Designing a minibinder against a bacterial TIGR04338 family metallohydrolase

Our target is a bacterial TIGR04338 family metallohydrolase: MTTQNRDVHRSAVYRAEDQWSATLDRGGVVDFFGSVIDVPEQLRFGSLEAAQTYVDDVVAHLGVPPVRVRHRRGGTRAHFSQGEIAIPTTHGWAMRESVVLHEVAHHVCFTDRSSGAHDRYFAATMLVLADIRFGPGAALLLRTGYQAAGVPVEETV

We start from this minibinder: SLKLVEQSAEKDPKSTYTLTQTSAHIFKDRKGDLHLVVIESYKEKKEDGTEENQAFIYKYKIENN

All the structures and binding effects we discuss are computed, and only experiments could confirm them.

We begin with F27H and K59L in the binder, which are expected to lower affinity for the target. The original Phe27 rests against the target's Phe32, Ser35, Ile37 and Leu140, while Lys59 hydrogen-bonds to the target's Ser35 and the backbone of its Phe33. The variant cannot be placed reliably, so we can only infer that histidine is too polar for that patch, or that the lysine's bonds are missed.

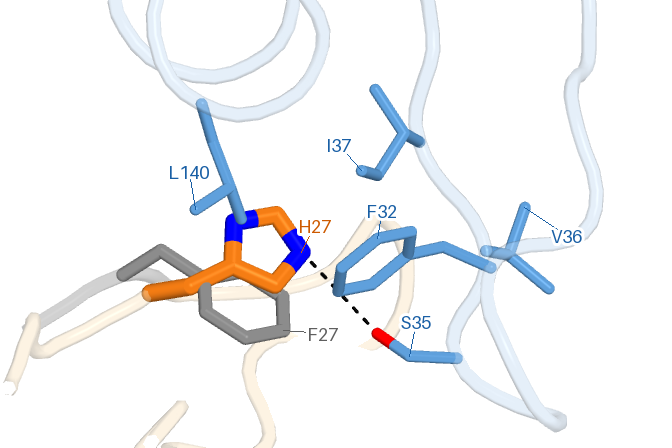
F27H is shown with the old side chain in gray, the new one in orange, and target residues including Phe32, Ile37 and Leu140 in blue. The close-ups each come from a single predicted structure, whose polar contacts are dashed; the text counts only contacts that most of the models share.

Binding-wise, the next variant, N53E with K59E, is predicted to be severely impaired. The binder's Asn53 normally touches target Gly150, and a glutamate cannot donate the hydrogen bonds that Lys59 does. Either loss could matter, but no dependable complex emerges to tell us.

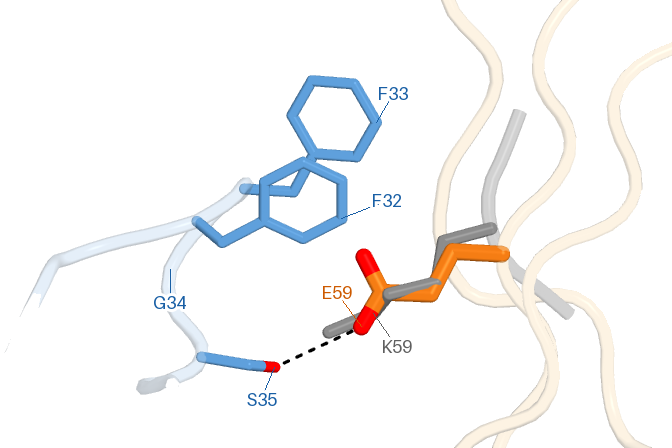
K59E is shown beside target residues Phe32 through Ser35.

Under Q21D, F27Y and H35R, predicted affinity moves sharply downward. The binder's Gln21 hydrogen-bonds to the target backbone at Val151, Val153 and Glu154, and aspartate is shorter and lacks its donor group. Tyrosine adds a hydroxyl near a greasy patch, and arginine replaces a histidine that only grazes target Ser35. With the variant's placement uncertain, these remain possible causes.

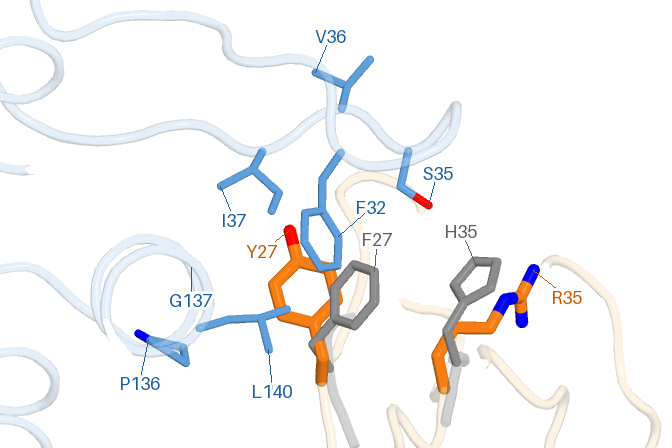
F27Y and H35R appear with the target's Phe32, Ser35, Ile37 and Leu140.

E6Y and A55V in the binder are expected to raise affinity. Position 6 still meets target Phe33, and position 55 still meets target Ala148. An aromatic ring and a larger aliphatic group plausibly suit these nonpolar partners better, although binder Ser8 loses touch with target Phe33, and binder Ile57 with target Thr144. We carry both replacements forward as the running best.

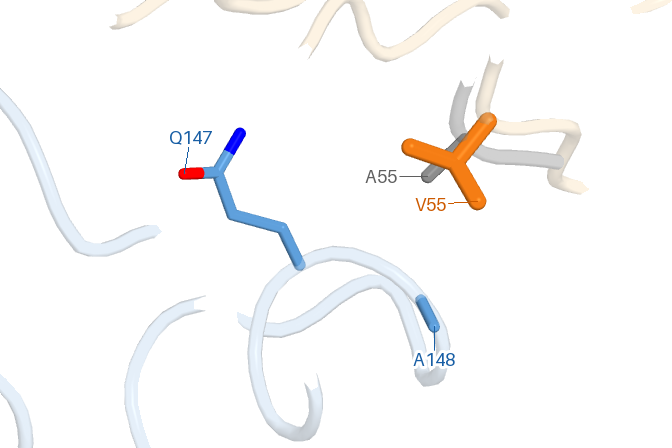
A55V is shown beside the target's Gln147 and Ala148.

For the T22H, D29V and K59F variant, modelled binding is badly impaired. Phe59 lies against the target's Phe32 and Phe33 but gives up the lysine's hydrogen bonds. Val29 meets target Ser35, His22 finds no steady partner, and binder Ser41 loses its bond to target Gln147. It seems the added packing cannot repay the lost polar contacts.

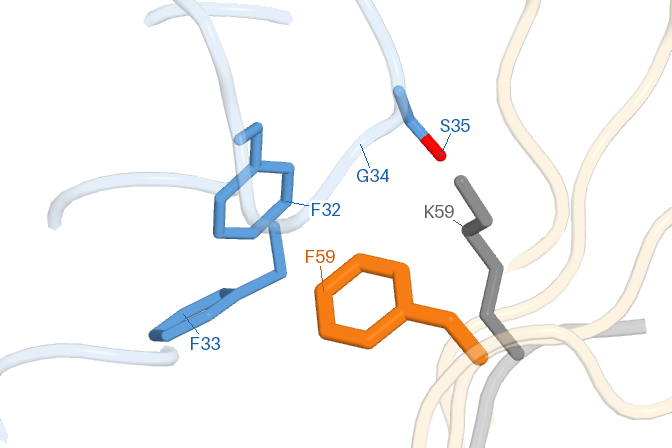
K59F appears with the target's Phe32, Phe33 and Ser35.

Under I39V and K59L, computed affinity falls steeply. Ile39, on the binder's third strand, leans on Thr144 and Gln147 of a target helix. Valine shortens that reach, and leucine again removes the amino group at position 59. Both are plausible costs, though we have no trustworthy bound structure to inspect.

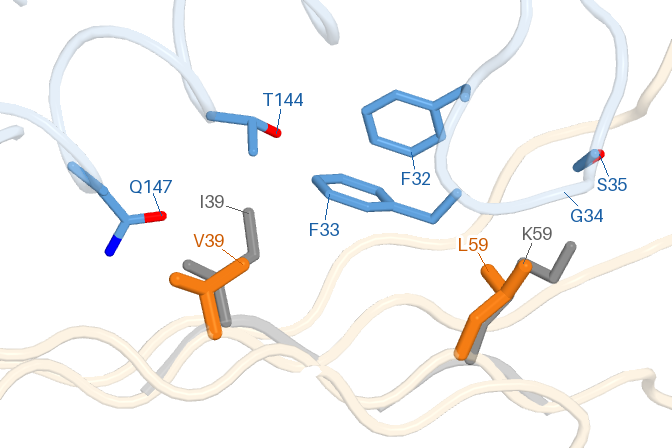
K59L and I39V appear with the target's Phe33, Ser35, Thr144 and Gln147.

S23Y, H35E and S41H are expected to lower affinity greatly. In the running best, both serines hydrogen-bond to target Gln147 from neighboring strands, while binder His35 is peripheral. The variant finds no clear binding position, perhaps because two rings crowd a space that suits small hydroxyl side chains.

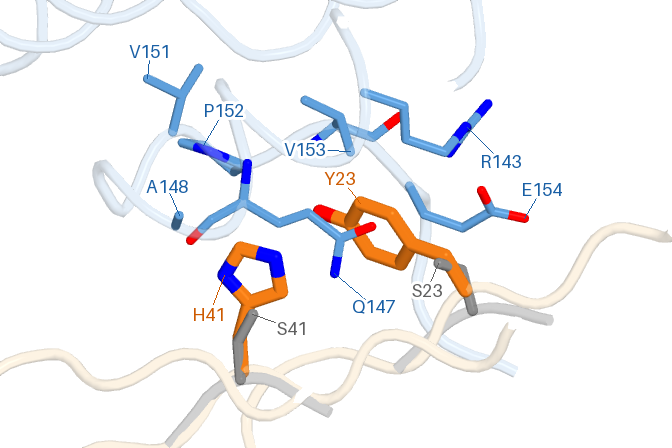
S23Y and S41H are laid onto the earlier design's pose, near the target's Arg143, Gln147 and Glu154.

Binding-wise, the S23D and D29L variant is predicted to be much weaker. Aspartate is fairly small, but it swaps the hydroxyl that bonds to target Gln147 for a charge. The binder's Asp29, in a loop, only brushes target residues Ser35 to Ile37, so position 23 is the likelier cause, although the new geometry is unresolved.

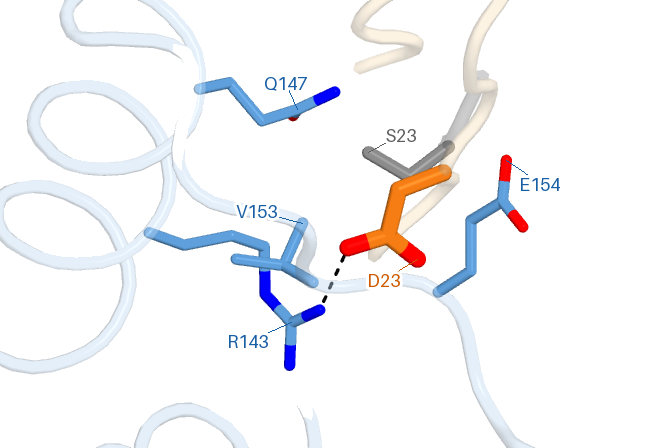
S23D is shown among the target's Arg143, Gln147, Val153 and Glu154.

Under F27R and I57H, expected affinity drops a long way. Both replacements put polar groups where the binder has nonpolar contacts, Phe27 with the patch around target Leu140 and Ile57 with target Phe33. No convincing complex forms in the prediction, and burying arginine's charge would probably be costly.

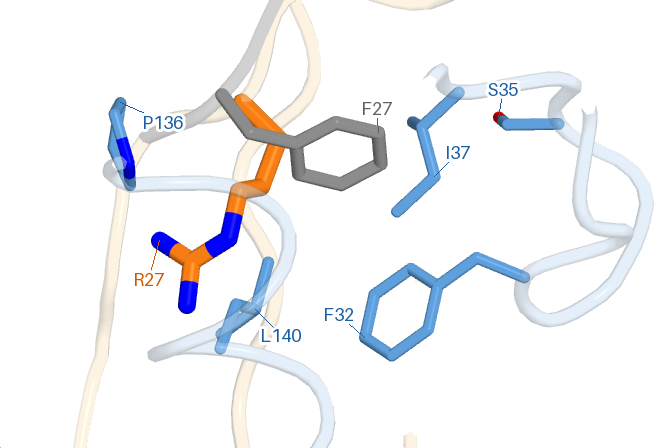
F27R is laid onto the earlier design's pose, beside the target's Phe32, Ile37 and Leu140.

In the next step, V37A and V55T are expected to lower affinity. The binder's Ala37 keeps its contact with target Phe32 but no longer reaches Leu140. Thr55 stays on target Ala148 and adds a hydrogen bond to the Gln147 backbone, while binder Asn53 leaves target Gly150. The extra bond apparently does not offset the thinner packing, and we keep neither replacement.

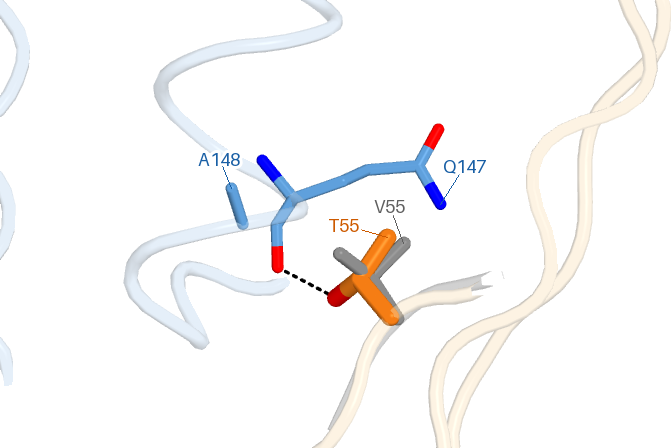
V55T appears next to the target's Gln147 and Ala148.

The S23E and D29S variant is strongly impaired in its computed binding. Once more, a carboxylate replaces the hydroxyl that bonds to target Gln147, and the binder cannot be positioned with confidence. Repulsion from the target's nearby Glu154 is one possibility, but both acidic variants also change binder Asp29, so the cause is not isolated.

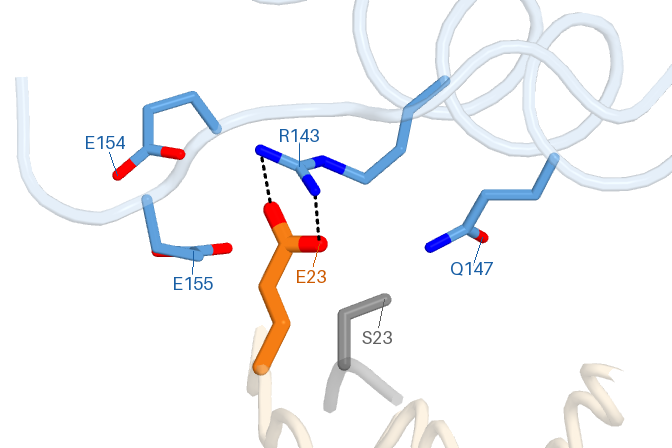
S23E is shown with the target's Arg143, Gln147, Glu154 and Glu155.

Under Y6L, Q21Y and K59V, predicted affinity moves far downward. The binder gives up a ring against target Phe33, the amide that grips the target loop around Val153, and the lysine that bonds to target Phe33 and Ser35. Lacking a reliable structure, we can only suspect that too many anchors go at once.

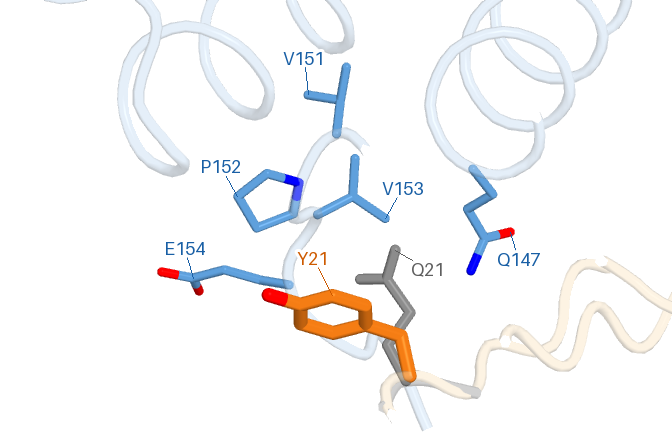
Q21Y appears beside the target's Gln147 and residues Val151 through Glu154.

R30L and I57L in the binder are expected to reduce affinity. Leu30 preserves the loop's backbone hydrogen bond with target Val36 and even adds contact with target Ile37, but it cannot form the arginine's salt bridge to target Asp38. Since Leu57 still touches target Phe33, the missing charge pair is the likelier explanation.

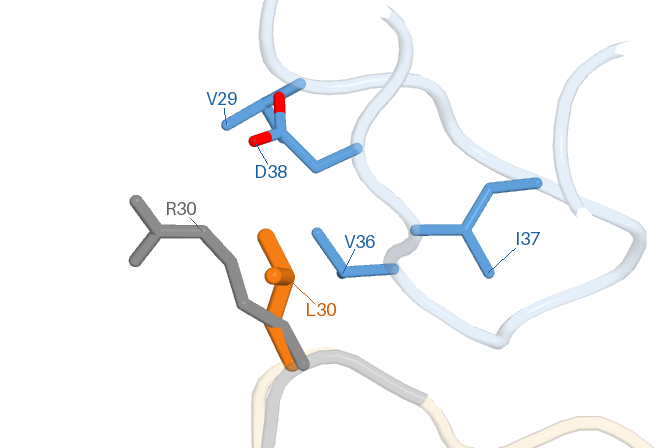
R30L is shown with the target's Val29, Val36, Ile37 and Asp38.

Binding-wise, the Q21M and R30W variant is predicted to be heavily impaired. Met21 still lies against the target's Gln147 and Pro152, but the hydrogen bonds to the target backbone vanish. Trp30 loses the salt bridge to target Asp38, and binder His25 loses its bond to target Arg143. Simply filling these sites appears to be insufficient.

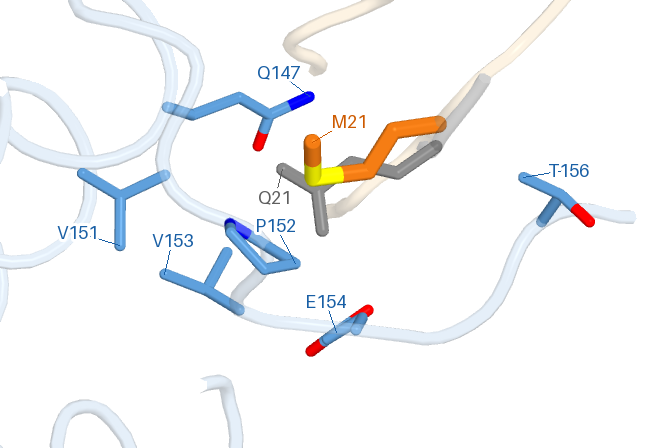
Q21M appears with the target's Gln147, Pro152 and neighboring loop residues.

Under Y6F and I57P, computed affinity hardly moves. Both new residues keep contact with target Phe33, suggesting that the tyrosine's hydroxyl is dispensable. Proline usually disturbs a strand, and the contacts do not explain why it is tolerated here. The running best keeps Tyr6 and Ile57.

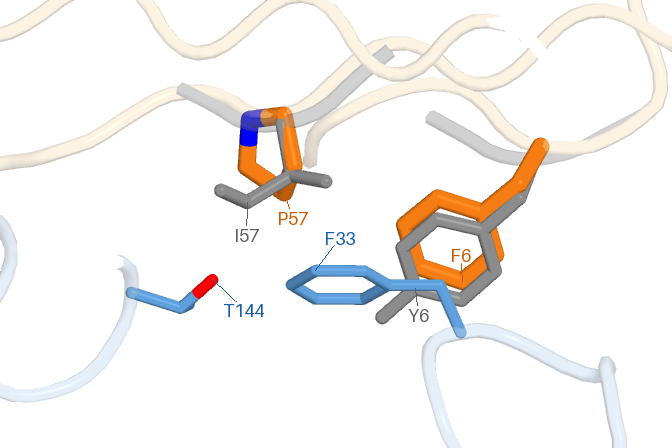
I57P and Y6F are shown near the target's Phe33 and Thr144.

H35L and V37A in the binder are expected to raise affinity. Leu35, like the histidine, only skims target Ser35, and Ala37 this time touches both Phe32 and Leu140 of the target. Binder Ser23 gains contact with target Arg143 and Glu154, and binder His25 bonds to the backbone of target Pro136, though binder Ile39 leaves target Thr144. Perhaps the sheet settles differently. Because V37A fares worse alongside V55T, we cannot credit it alone, and both replacements join the running best.

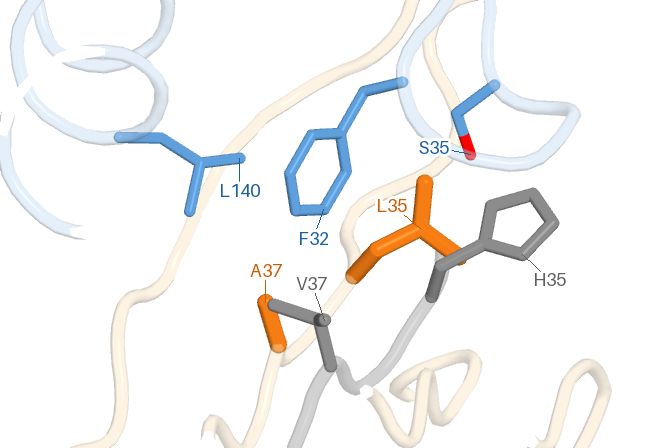
V37A and H35L appear with the target's Phe32, Ser35 and Leu140.

For the F27M, D29E and R30A variant, modelled binding is greatly impaired. Met27 holds the target's Phe32 and Leu140 but loses Ser35 and Ile37. Ala30 keeps the backbone bond to target Val36 while giving up the target's Val29 and the Asp38 salt bridge. A new hydrogen bond from binder Glu29 to target Ser35 seems too little to compensate.

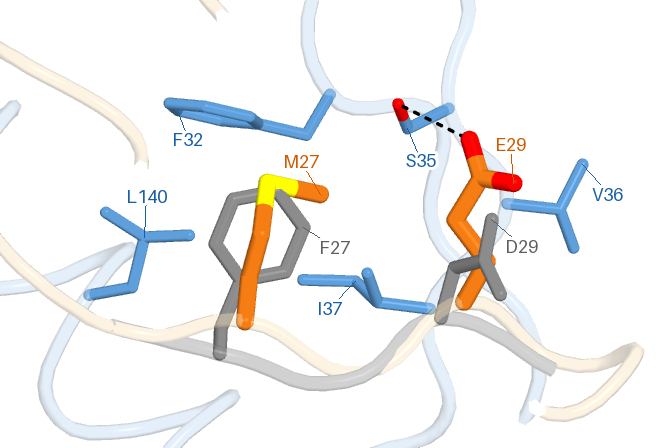
F27M and D29E are shown beside the target's Phe32, Ser35, Ile37 and Leu140.

Under T22V, S23T and N53T, predicted affinity moves upward. Thr23 keeps the hydrogen bond to target Gln147 and now also nestles against it, while losing contact with target Glu154. Thr53 settles onto the target's Ala148 and Gly150, which Asn53 only grazes in the running best, and Val22 makes no lasting contact. The threonines plausibly add packing at little polar cost, and we keep all three replacements.

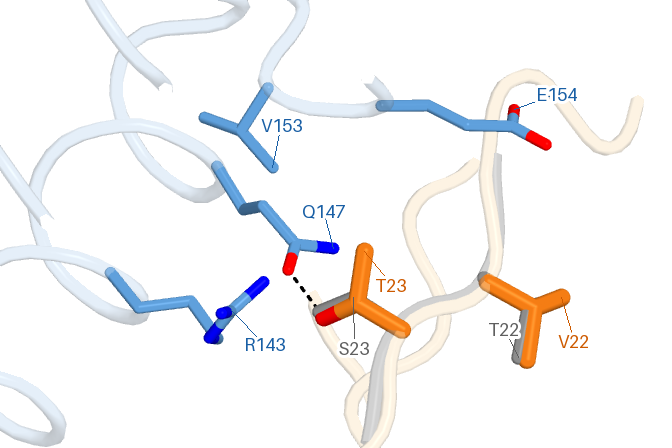
S23T and T22V appear with the target's Arg143, Gln147, Val153 and Glu154.

That gives us the best design overall, which carries E6Y, T22V, S23T, H35L, V37A, N53T and A55V and is predicted to bind far better than the start: SLKLVYQSAEKDPKSTYTLTQVTAHIFKDRKGDLLLAVIESYKEKKEDGTEETQVFIYKYKIENN

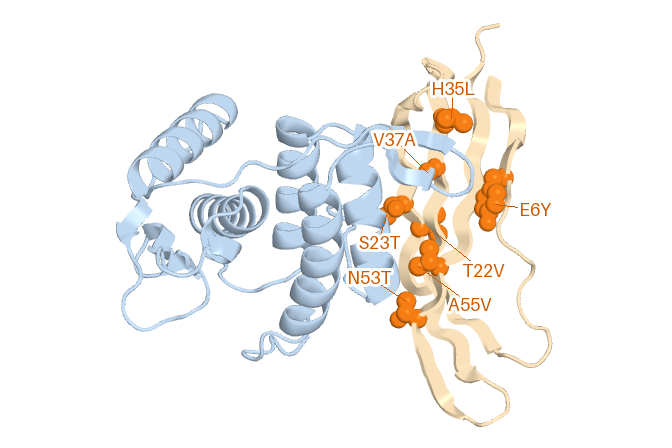
The whole final complex shows the target in pale blue, the binder in pale orange, and the side chains that differ from the start as orange spheres.

So what does this target want? Since the replacements always come in groups, our answers for single positions are inferences. The predictions favor keeping the binder's polar anchors: Gln21 for the backbone of the target loop around Val153, Arg30 for target Asp38, and Lys59 for target Phe33 and Ser35. They favor small hydroxyl residues, Thr23 and Ser41, around target Gln147. The binder's His25, never varied, and Ile39 also lie along that helix.

For packing, the predictions favor Phe27 on the target's Phe32, Ile37 and Leu140, an aromatic residue at position 6 against target Phe33, and compact Thr53 and Val55 over target Ala148, with binder Leu35 and Ala37 taken as a pair. They disfavor acidic or bulky residues at position 23, polar or slimmer substitutes for Phe27, and trading the anchors' hydrogen bonds and salt bridge for hydrophobic contact alone.